The target is a four helix bundle protein from Planctomycetaceae: MAVGDHRDLMVWKKSIDIAKACYQITEAFPRNEQFGLTSQIRRASISVSANISEGKAYGQSRSMLHFLQIAIGSLAELDTHWEIALQLGYISESDCRNMQANLDEVSRMLIAFRQTIASSLI

The starting binder is a 70-residue minibinder: MSELEKTFEEVQKALDKIEKEFEKNGMNGAEKAFLEDLKEYGEENYEKGPEALKGYLKYLKELFEYLKEN

In silico complex, binder last:
């Protein structure tokens, strides 16, 4: 998709930046979260960018819509995980809001992208 | 050797390149954890089958190019 070619790269790059931030911030989490919240955040952050890439491998198709929906779901999962981290005192309010704003931006871009592709398939 | 096994060998090569890229400036704890999780995700995609693994290989190649530039 023409719009998707440029926006694909931008949304993908933003998802990598989110993953980097997720790994960096969770370094400060308590060690007892290593296989709990830390692991869940890190795995969801990879899932976003990996599913964007996997969707692109199929081209504009119903399979692409499926993988983009998985990526959107992983962003919602991340948003919830970061809210939990805030409530447990692992992240400051300002850092959590910044992360959640970045998640929302990418989610909105993916939702719009997915809708554009769905419209083209009729 | 099957297409799945050939693709997995390419996944391993892409992971090796990413590892070397992280090592250029000294691999920190976050990068080490990320690399370990990328390897685990590769095994998960291997179990899903050849199409999933091919998609993951494309992701790793894109990630490598991103890391070289940033």
């Amino acid at each position: 998709m023409a719009v998707g070619d440029h926006r694909d790269l931008m949304v993908w790059k933003k998802s990598i930046d989110i993953a980097k931030a997720c790994y960096q911030i969770t370094e400060a989490f308590p060690r007892n979260e290593q296989f709990g919240l830390t692991s869940q955040i890190r795995r969801a952050s990879i899932s976003v960018s990996a599913n964007i890439s996997e969707g692109k491998a199929y081209g504009q198709s119903r399979s692409m819509l499926h993988f983009l929906q998985i990526a959107i779901g992983s962003l919602a999962e991340l948003d919830t995980h970061w809210e939990i981290a805030l409530q447990l005192g692992y992240i400051s309010e300002s850092d959590c809001r910044n992360m959640q704003a970045n998640l929302d931006e990418v989610s909105r871009m993916l939702i719009a992208f997915r809708q554009t592709i769905a419209s083209s398939l009729i | 050797m099957s297409e799945l096994e050939k693709t997995f060998e390419e996944v391993q090569k892409a992971l090796d390149k990413i590892e070397k890229e992280f090592e250029k400036n000294g691999m920190n704890g976050a990068e080490k954890a990320f690399l370990e999780d990328l390897k685990e995700y590769g095994e998960e995609n291997y179990e899903k089958g050849p199409e999933a693994l091919k998609g993951y290989l494309k992701y790793l190649k894109e990630l490598f190019e991103y890391l070289k530039e940033n």

The site lies on the target's helices. Target W12, I16, Y23, I46 and A50 offer nonpolar surface, among charged residues such as K13, D17, E27, R43 and E54. The binder's second helix lays A30, A33, F34, D37 and Y41 over the region around target Y23 and I46, and its E44 forms a salt bridge with target R43. Its third helix brings Y59, L63 and Y66 against target W12 and I16. Every structure and binding effect described here is computed, not measured.

Each mutant is made from, and compared with, the best design so far, called the reference. At first this is the starting binder.

After E51Q+G55A, the predicted affinity for the target is higher. On the third helix, binder E51 only grazes target E54 and Y58, whereas Q51 rests against Y58. The methyl group of A55 firms up a marginal contact with target E54. Removing a negative charge near that glutamate may help, as may alanine's preference for helices, but the two edits cannot be separated. This mutant becomes the reference.

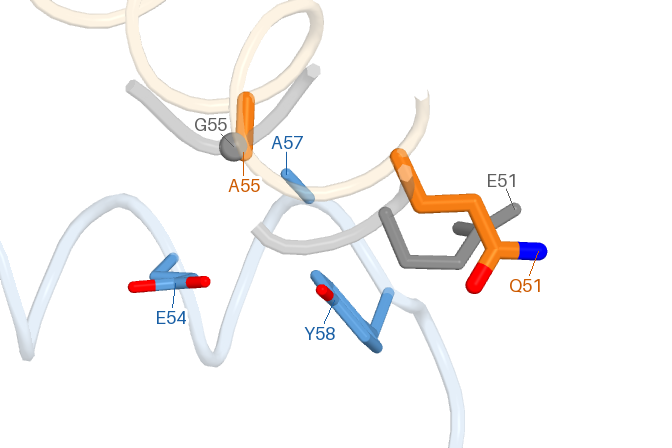
E51Q+G55A is shown near target E54, A57 and Y58, with old side chains in gray, new ones in orange and target residues in blue. Dashes in these pictures mark polar contacts in a single prediction; the text goes by what most predictions agree on, which may be fewer bonds.

With E40D+Y41H+A55G, interaction with the target is predicted to be strongly disfavoured. Binder Y41 spans target R43, I46 and A50, but histidine reaches only I46. The shorter D40 loses a faint contact with target R43, and G55 gives up target E54. All three edits shrink side chains, so lost surface contact is a plausible cause. None is kept.

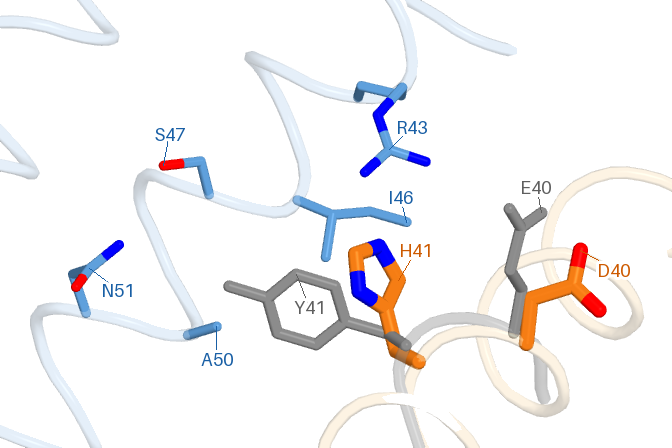
E40D+Y41H is shown near target R43, I46 and A50.

N45K+Y59F is expected to leave the binder holding the target about as tightly. K45 adds a salt bridge to target E54. F59 keeps the tyrosine's contacts with target W12, I16, S49, A50 and S53 but, lacking a hydroxyl, loses the hydrogen bond to S49. The effects may be small or may cancel, and the reference stays.

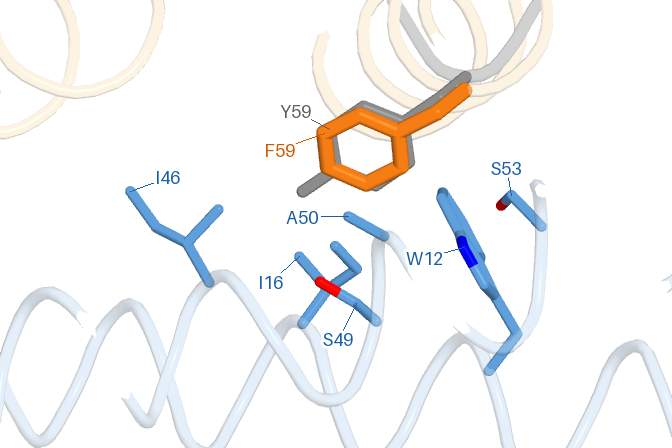
Y59F is shown among target W12, I16, S49, A50 and S53.

As for A30I+Y41M+Y66K, the modelled binder ends up binding far worse. Binder Y66 lies against target W12, K13 and I16 and hydrogen-bonds to D17. Lysine keeps only the W12 contact and puts a positive charge beside target K13. M41 loses target A50, and although I30 keeps alanine's partners, nearby binder A33 leaves target Y23. Both ends of the interface are disturbed, so no single edit can be blamed, and all are dropped.

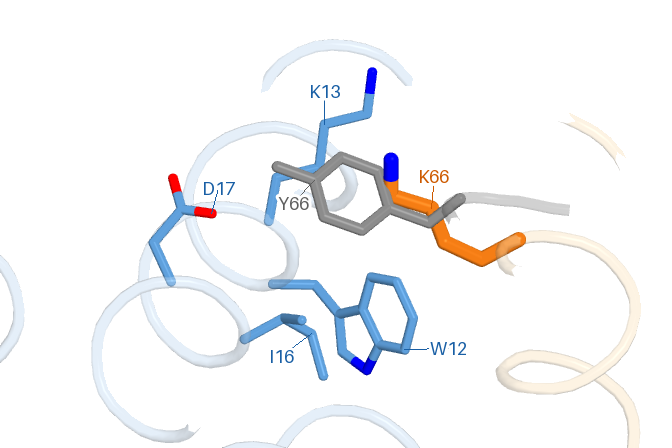
Y66K is shown near target W12, K13, I16 and D17.

Y41M+Y59F makes little difference to predicted binding. M41 holds target I46 but lets go of R43 and A50, while F59 loses the hydrogen bond to target S49 and gains contact with I46. A second neutral result with F59 suggests that the ring matters more there than the hydroxyl. Methionine also seems tolerable at 41, which casts suspicion on the previous mutant's other edits. The reference is unchanged.

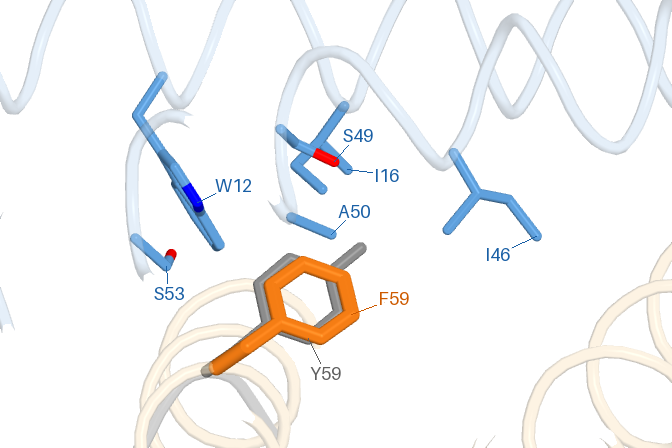
Y59F is shown with target W12, I16, I46 and S49.

After A55I+E62A+E69L, the computed affinity is about the same. The larger I55 reaches target A57 and Y58 as well as E54, A62 still meets target W12, and L69 finds no lasting partner. Binder E40 also gains a salt bridge to target R43. Extra contacts do not guarantee a better design, and these edits are not carried forward.

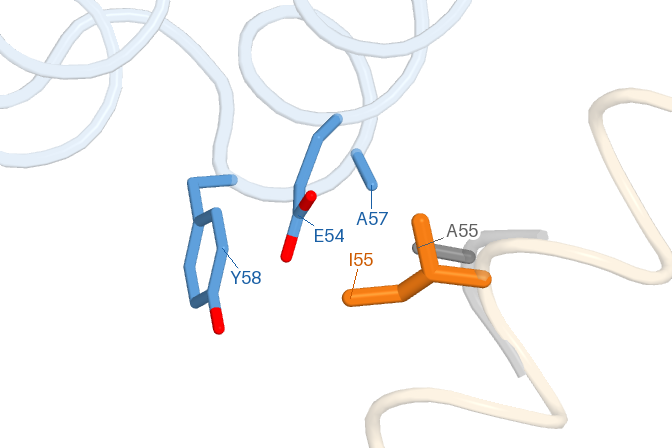
A55I is shown beside target E54, A57 and Y58.

Under G29L+Y41M+Y66H, the modelled interaction is disfavoured. L29, like glycine, only brushes target E27, and M41 again keeps just target I46. H66 retains contact with target W12, K13 and I16 but loses the hydrogen bond to D17. Since M41 is tolerated in another mutant, the smaller ring and missing bond at 66 are reasonable suspects, though G29L may contribute. The reference stands.

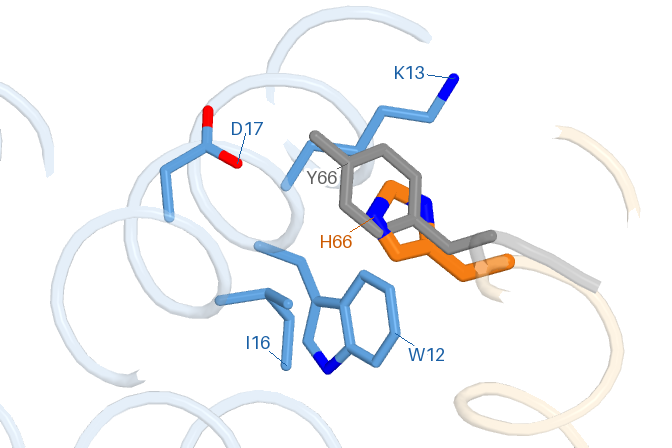
Y66H is shown near target W12, K13, I16 and D17.

A30L+E44Q is predicted to leave the binder attached far less tightly. Neutral Q44 cannot keep the salt bridge to target R43, although binder E40 forms one instead. L30 still meets target Y23, Q24 and E27, yet binder A33 loses target Y23, and binder Y59 and L63 both lose target I16. As with isoleucine, bulk at 30 may lever the binder out of position. Both edits are discarded.

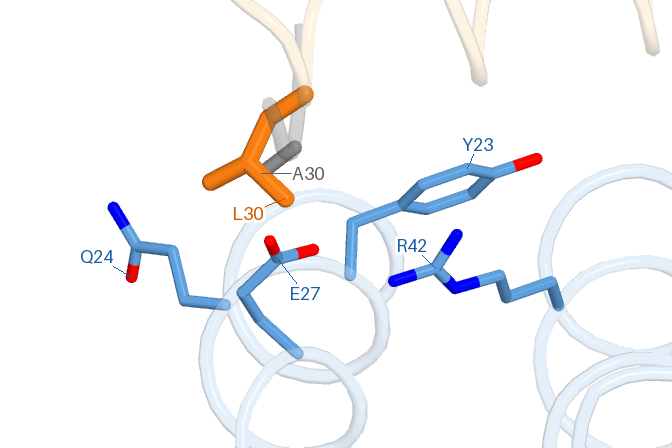
A30L is shown beside target Y23, Q24 and E27.

With D37V+Y59H+E62Q, the binder ends up binding far worse in the prediction. It cannot be placed reliably on the target, so only the old contacts offer clues. Valine cannot make the hydrogen bond from binder D37 to target Y23, and histidine is a smaller, more polar substitute for the extensively engaged Y59. Either could matter, and E62Q, beside target W12, cannot be excluded. The mutant is set aside.

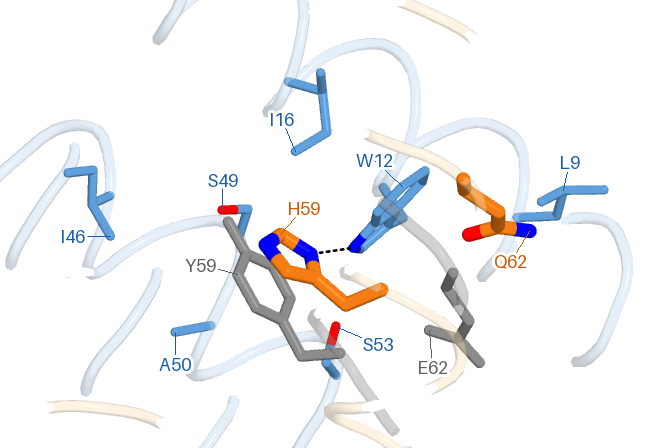
Y59H+E62Q is shown with target W12, I16, S49 and S53.

E62P+Y66N makes predicted binding far worse. P62 still touches target W12, but proline lacks the backbone NH that a helix uses for hydrogen bonding and may distort the third helix. The short N66 keeps only target W12, losing K13, I16 and the bond to D17. Neither edit is retained.

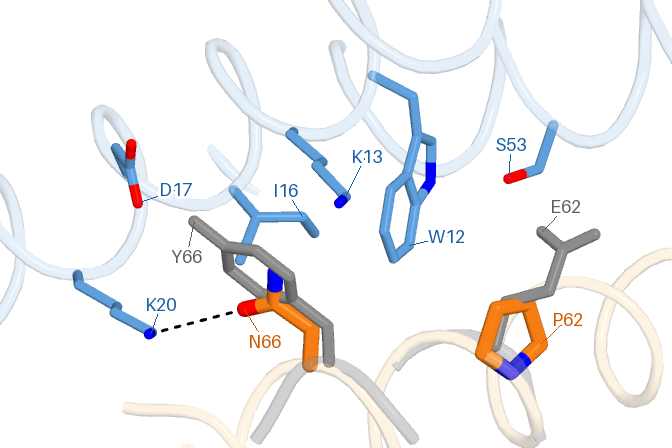
E62P+Y66N is shown near target W12, K13, I16 and D17.

After G29H+D37I, the expected affinity is much lower. No trustworthy bound arrangement emerges. In the reference, G29 hardly meets the target, whereas D37 both touches and hydrogen-bonds to target Y23. This second large loss with a branched nonpolar residue at 37 suggests that the aspartate matters, although neither mutant changes it alone. The reference remains.

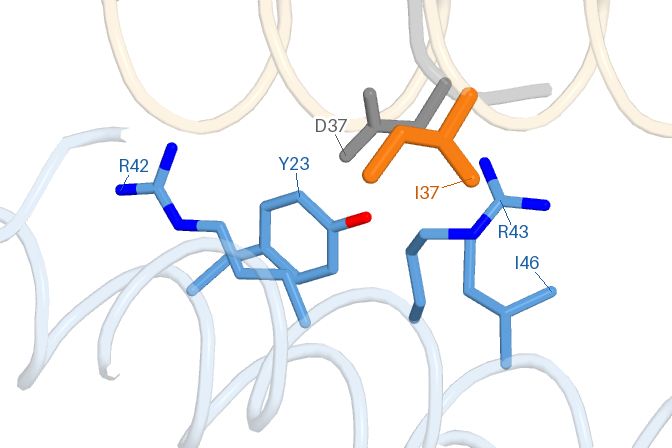
D37I is shown with target Y23, R42, R43 and I46.

In the Q51K+Y56F+Y59F mutant, interaction is predicted to be disfavoured. K51 still rests on target Y58, binder position 56 has no stable contact with either ring, and F59 loses only the hydrogen bond to target S49, a loss tolerated earlier. The contacts do not explain this result, and the edits are dropped.

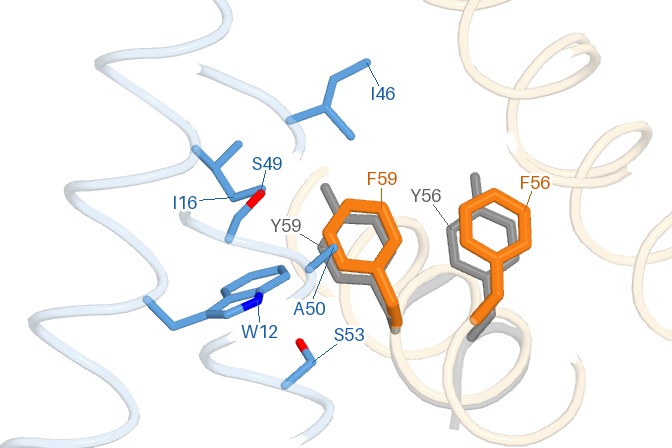
Y56F+Y59F is shown near target W12, I16, I46, S49 and A50.

A30E+E44Q+L63I is expected to leave the binder with a much weaker hold. E30 places a negative charge near target E27, Q44 loses target R43, and I63 keeps target W12 but not I16. Binder Y59 also parts from target I16. Repulsion and looser packing probably outweigh a new salt bridge from binder E69 to target K13. The reference is kept.

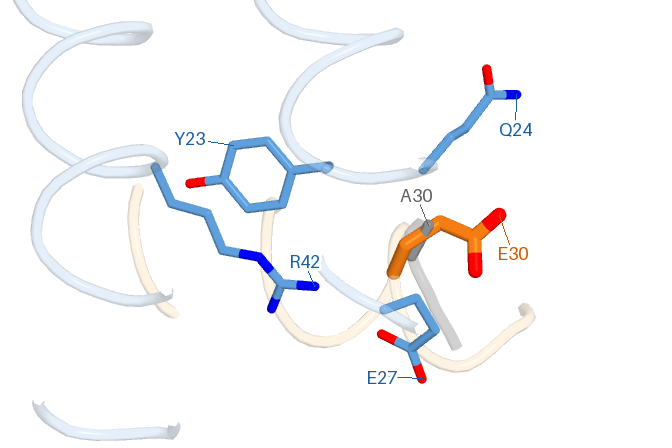
A30E is shown beside target Y23, Q24 and E27.

As for F34T+E62L+Y66F, computed binding ends up far worse, and the binder's position on the target is uncertain. Threonine is probably too small to span target Y23 and I46 as F34 does, and F66 has no hydroxyl to offer target D17. L62 also removes a charge beside target W12. These are inferences from the old contacts, and no edit is kept.

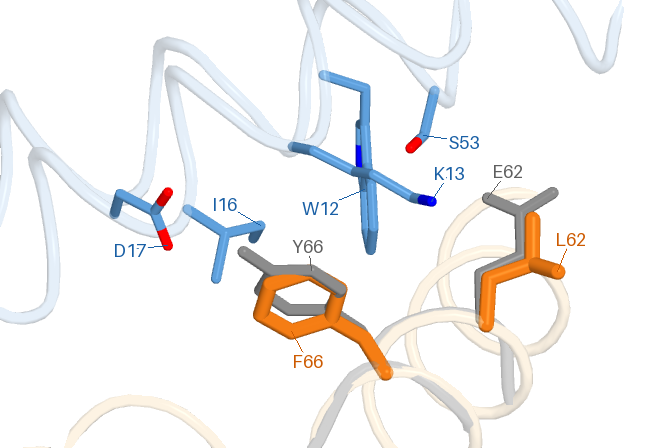
E62L+Y66F is shown near target W12, K13, I16, D17 and S53, with the mutant laid onto the reference's pose.

F34M+Y41F+Y56W makes predicted binding better. The flexible M34 keeps target Y23 and trades I46 for K20. F41 keeps target R43 and I46 but leaves A50, while the large W56 just reaches target I46 and A50. Elsewhere, binder E40 gains a salt bridge to target R43, and binder L63 loses target W12. The nonpolar side chains may fit this surface better as a group, but none can take the credit alone. This mutant becomes the reference.

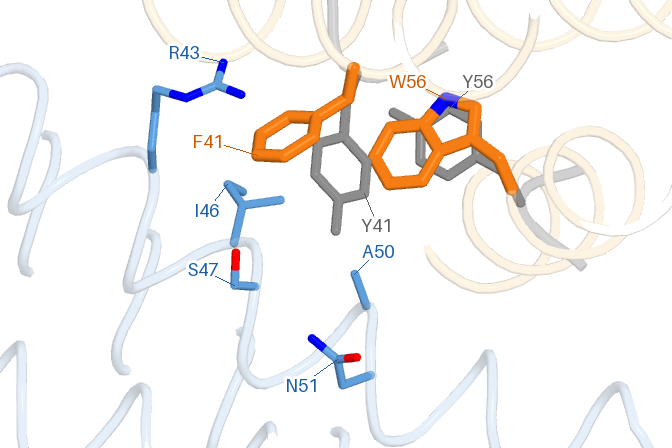
Y41F+Y56W is shown near target R43, I46 and A50.

After M34Y+Q51V+A52K, the predicted affinity is about the same as that of the new reference. Y34 keeps target Y23 and swaps K20 for I46, V51 largely withdraws from target Y58, and K52 forms a salt bridge with target E54. Gains and losses may balance, and the edits are not adopted.

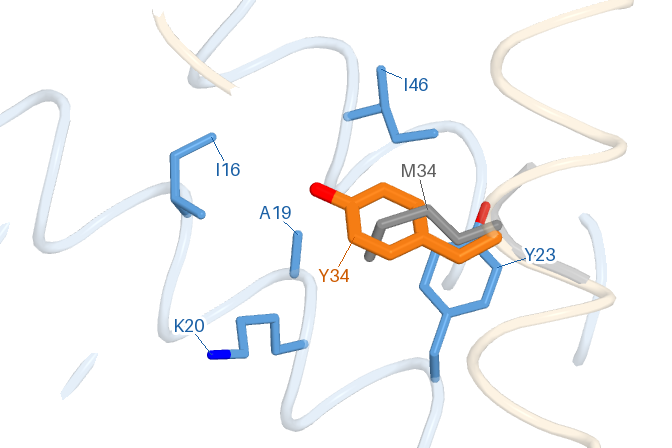
M34Y is shown with target K20, Y23 and I46.

The best design overall carries F34M+Y41F+E51Q+G55A+Y56W and is predicted to bind far better than the starting binder, with a confidently modelled interface. Its sequence is: MSELEKTFEEVQKALDKIEKEFEKNGMNGAEKAMLEDLKEFGEENYEKGPQALKAWLKYLKELFEYLKEN

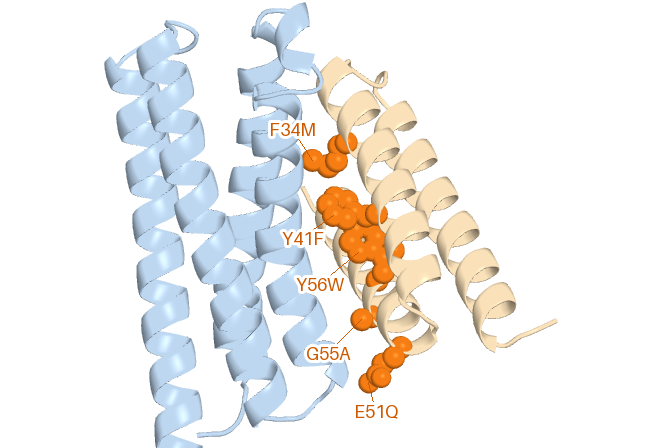
The whole final complex is shown with the target in pale blue, the binder in pale orange and the side chains that differ from the start as orange spheres.

For this target, the predictions favour two binder helices that cover its nonpolar surface and meet its polar groups with matching partners. On the second helix, that means a small alanine at 30, a sizeable methionine or aromatic residue at 34, aspartate at 37 for target Y23, a large, mostly nonpolar residue at 41 over target I46, and glutamates at 40 and 44 for target R43. On the third, they favour tyrosine or phenylalanine at 59 and leucine at 63 against target I16, and tyrosine at 66 to cover target W12 and bond to D17. Binder Q51, A55 and W56 belong to the improved combinations.

The predictions argue against bulk or negative charge at 30, a small residue at 34, branched nonpolar residues at 37, loss of the charge at 44, histidine at 41 or 59, proline at 62, and replacement of Y66. Added salt bridges to target E54 come with no clear gain. Because every mutant combines edits, each of these single-position preferences remains an inference.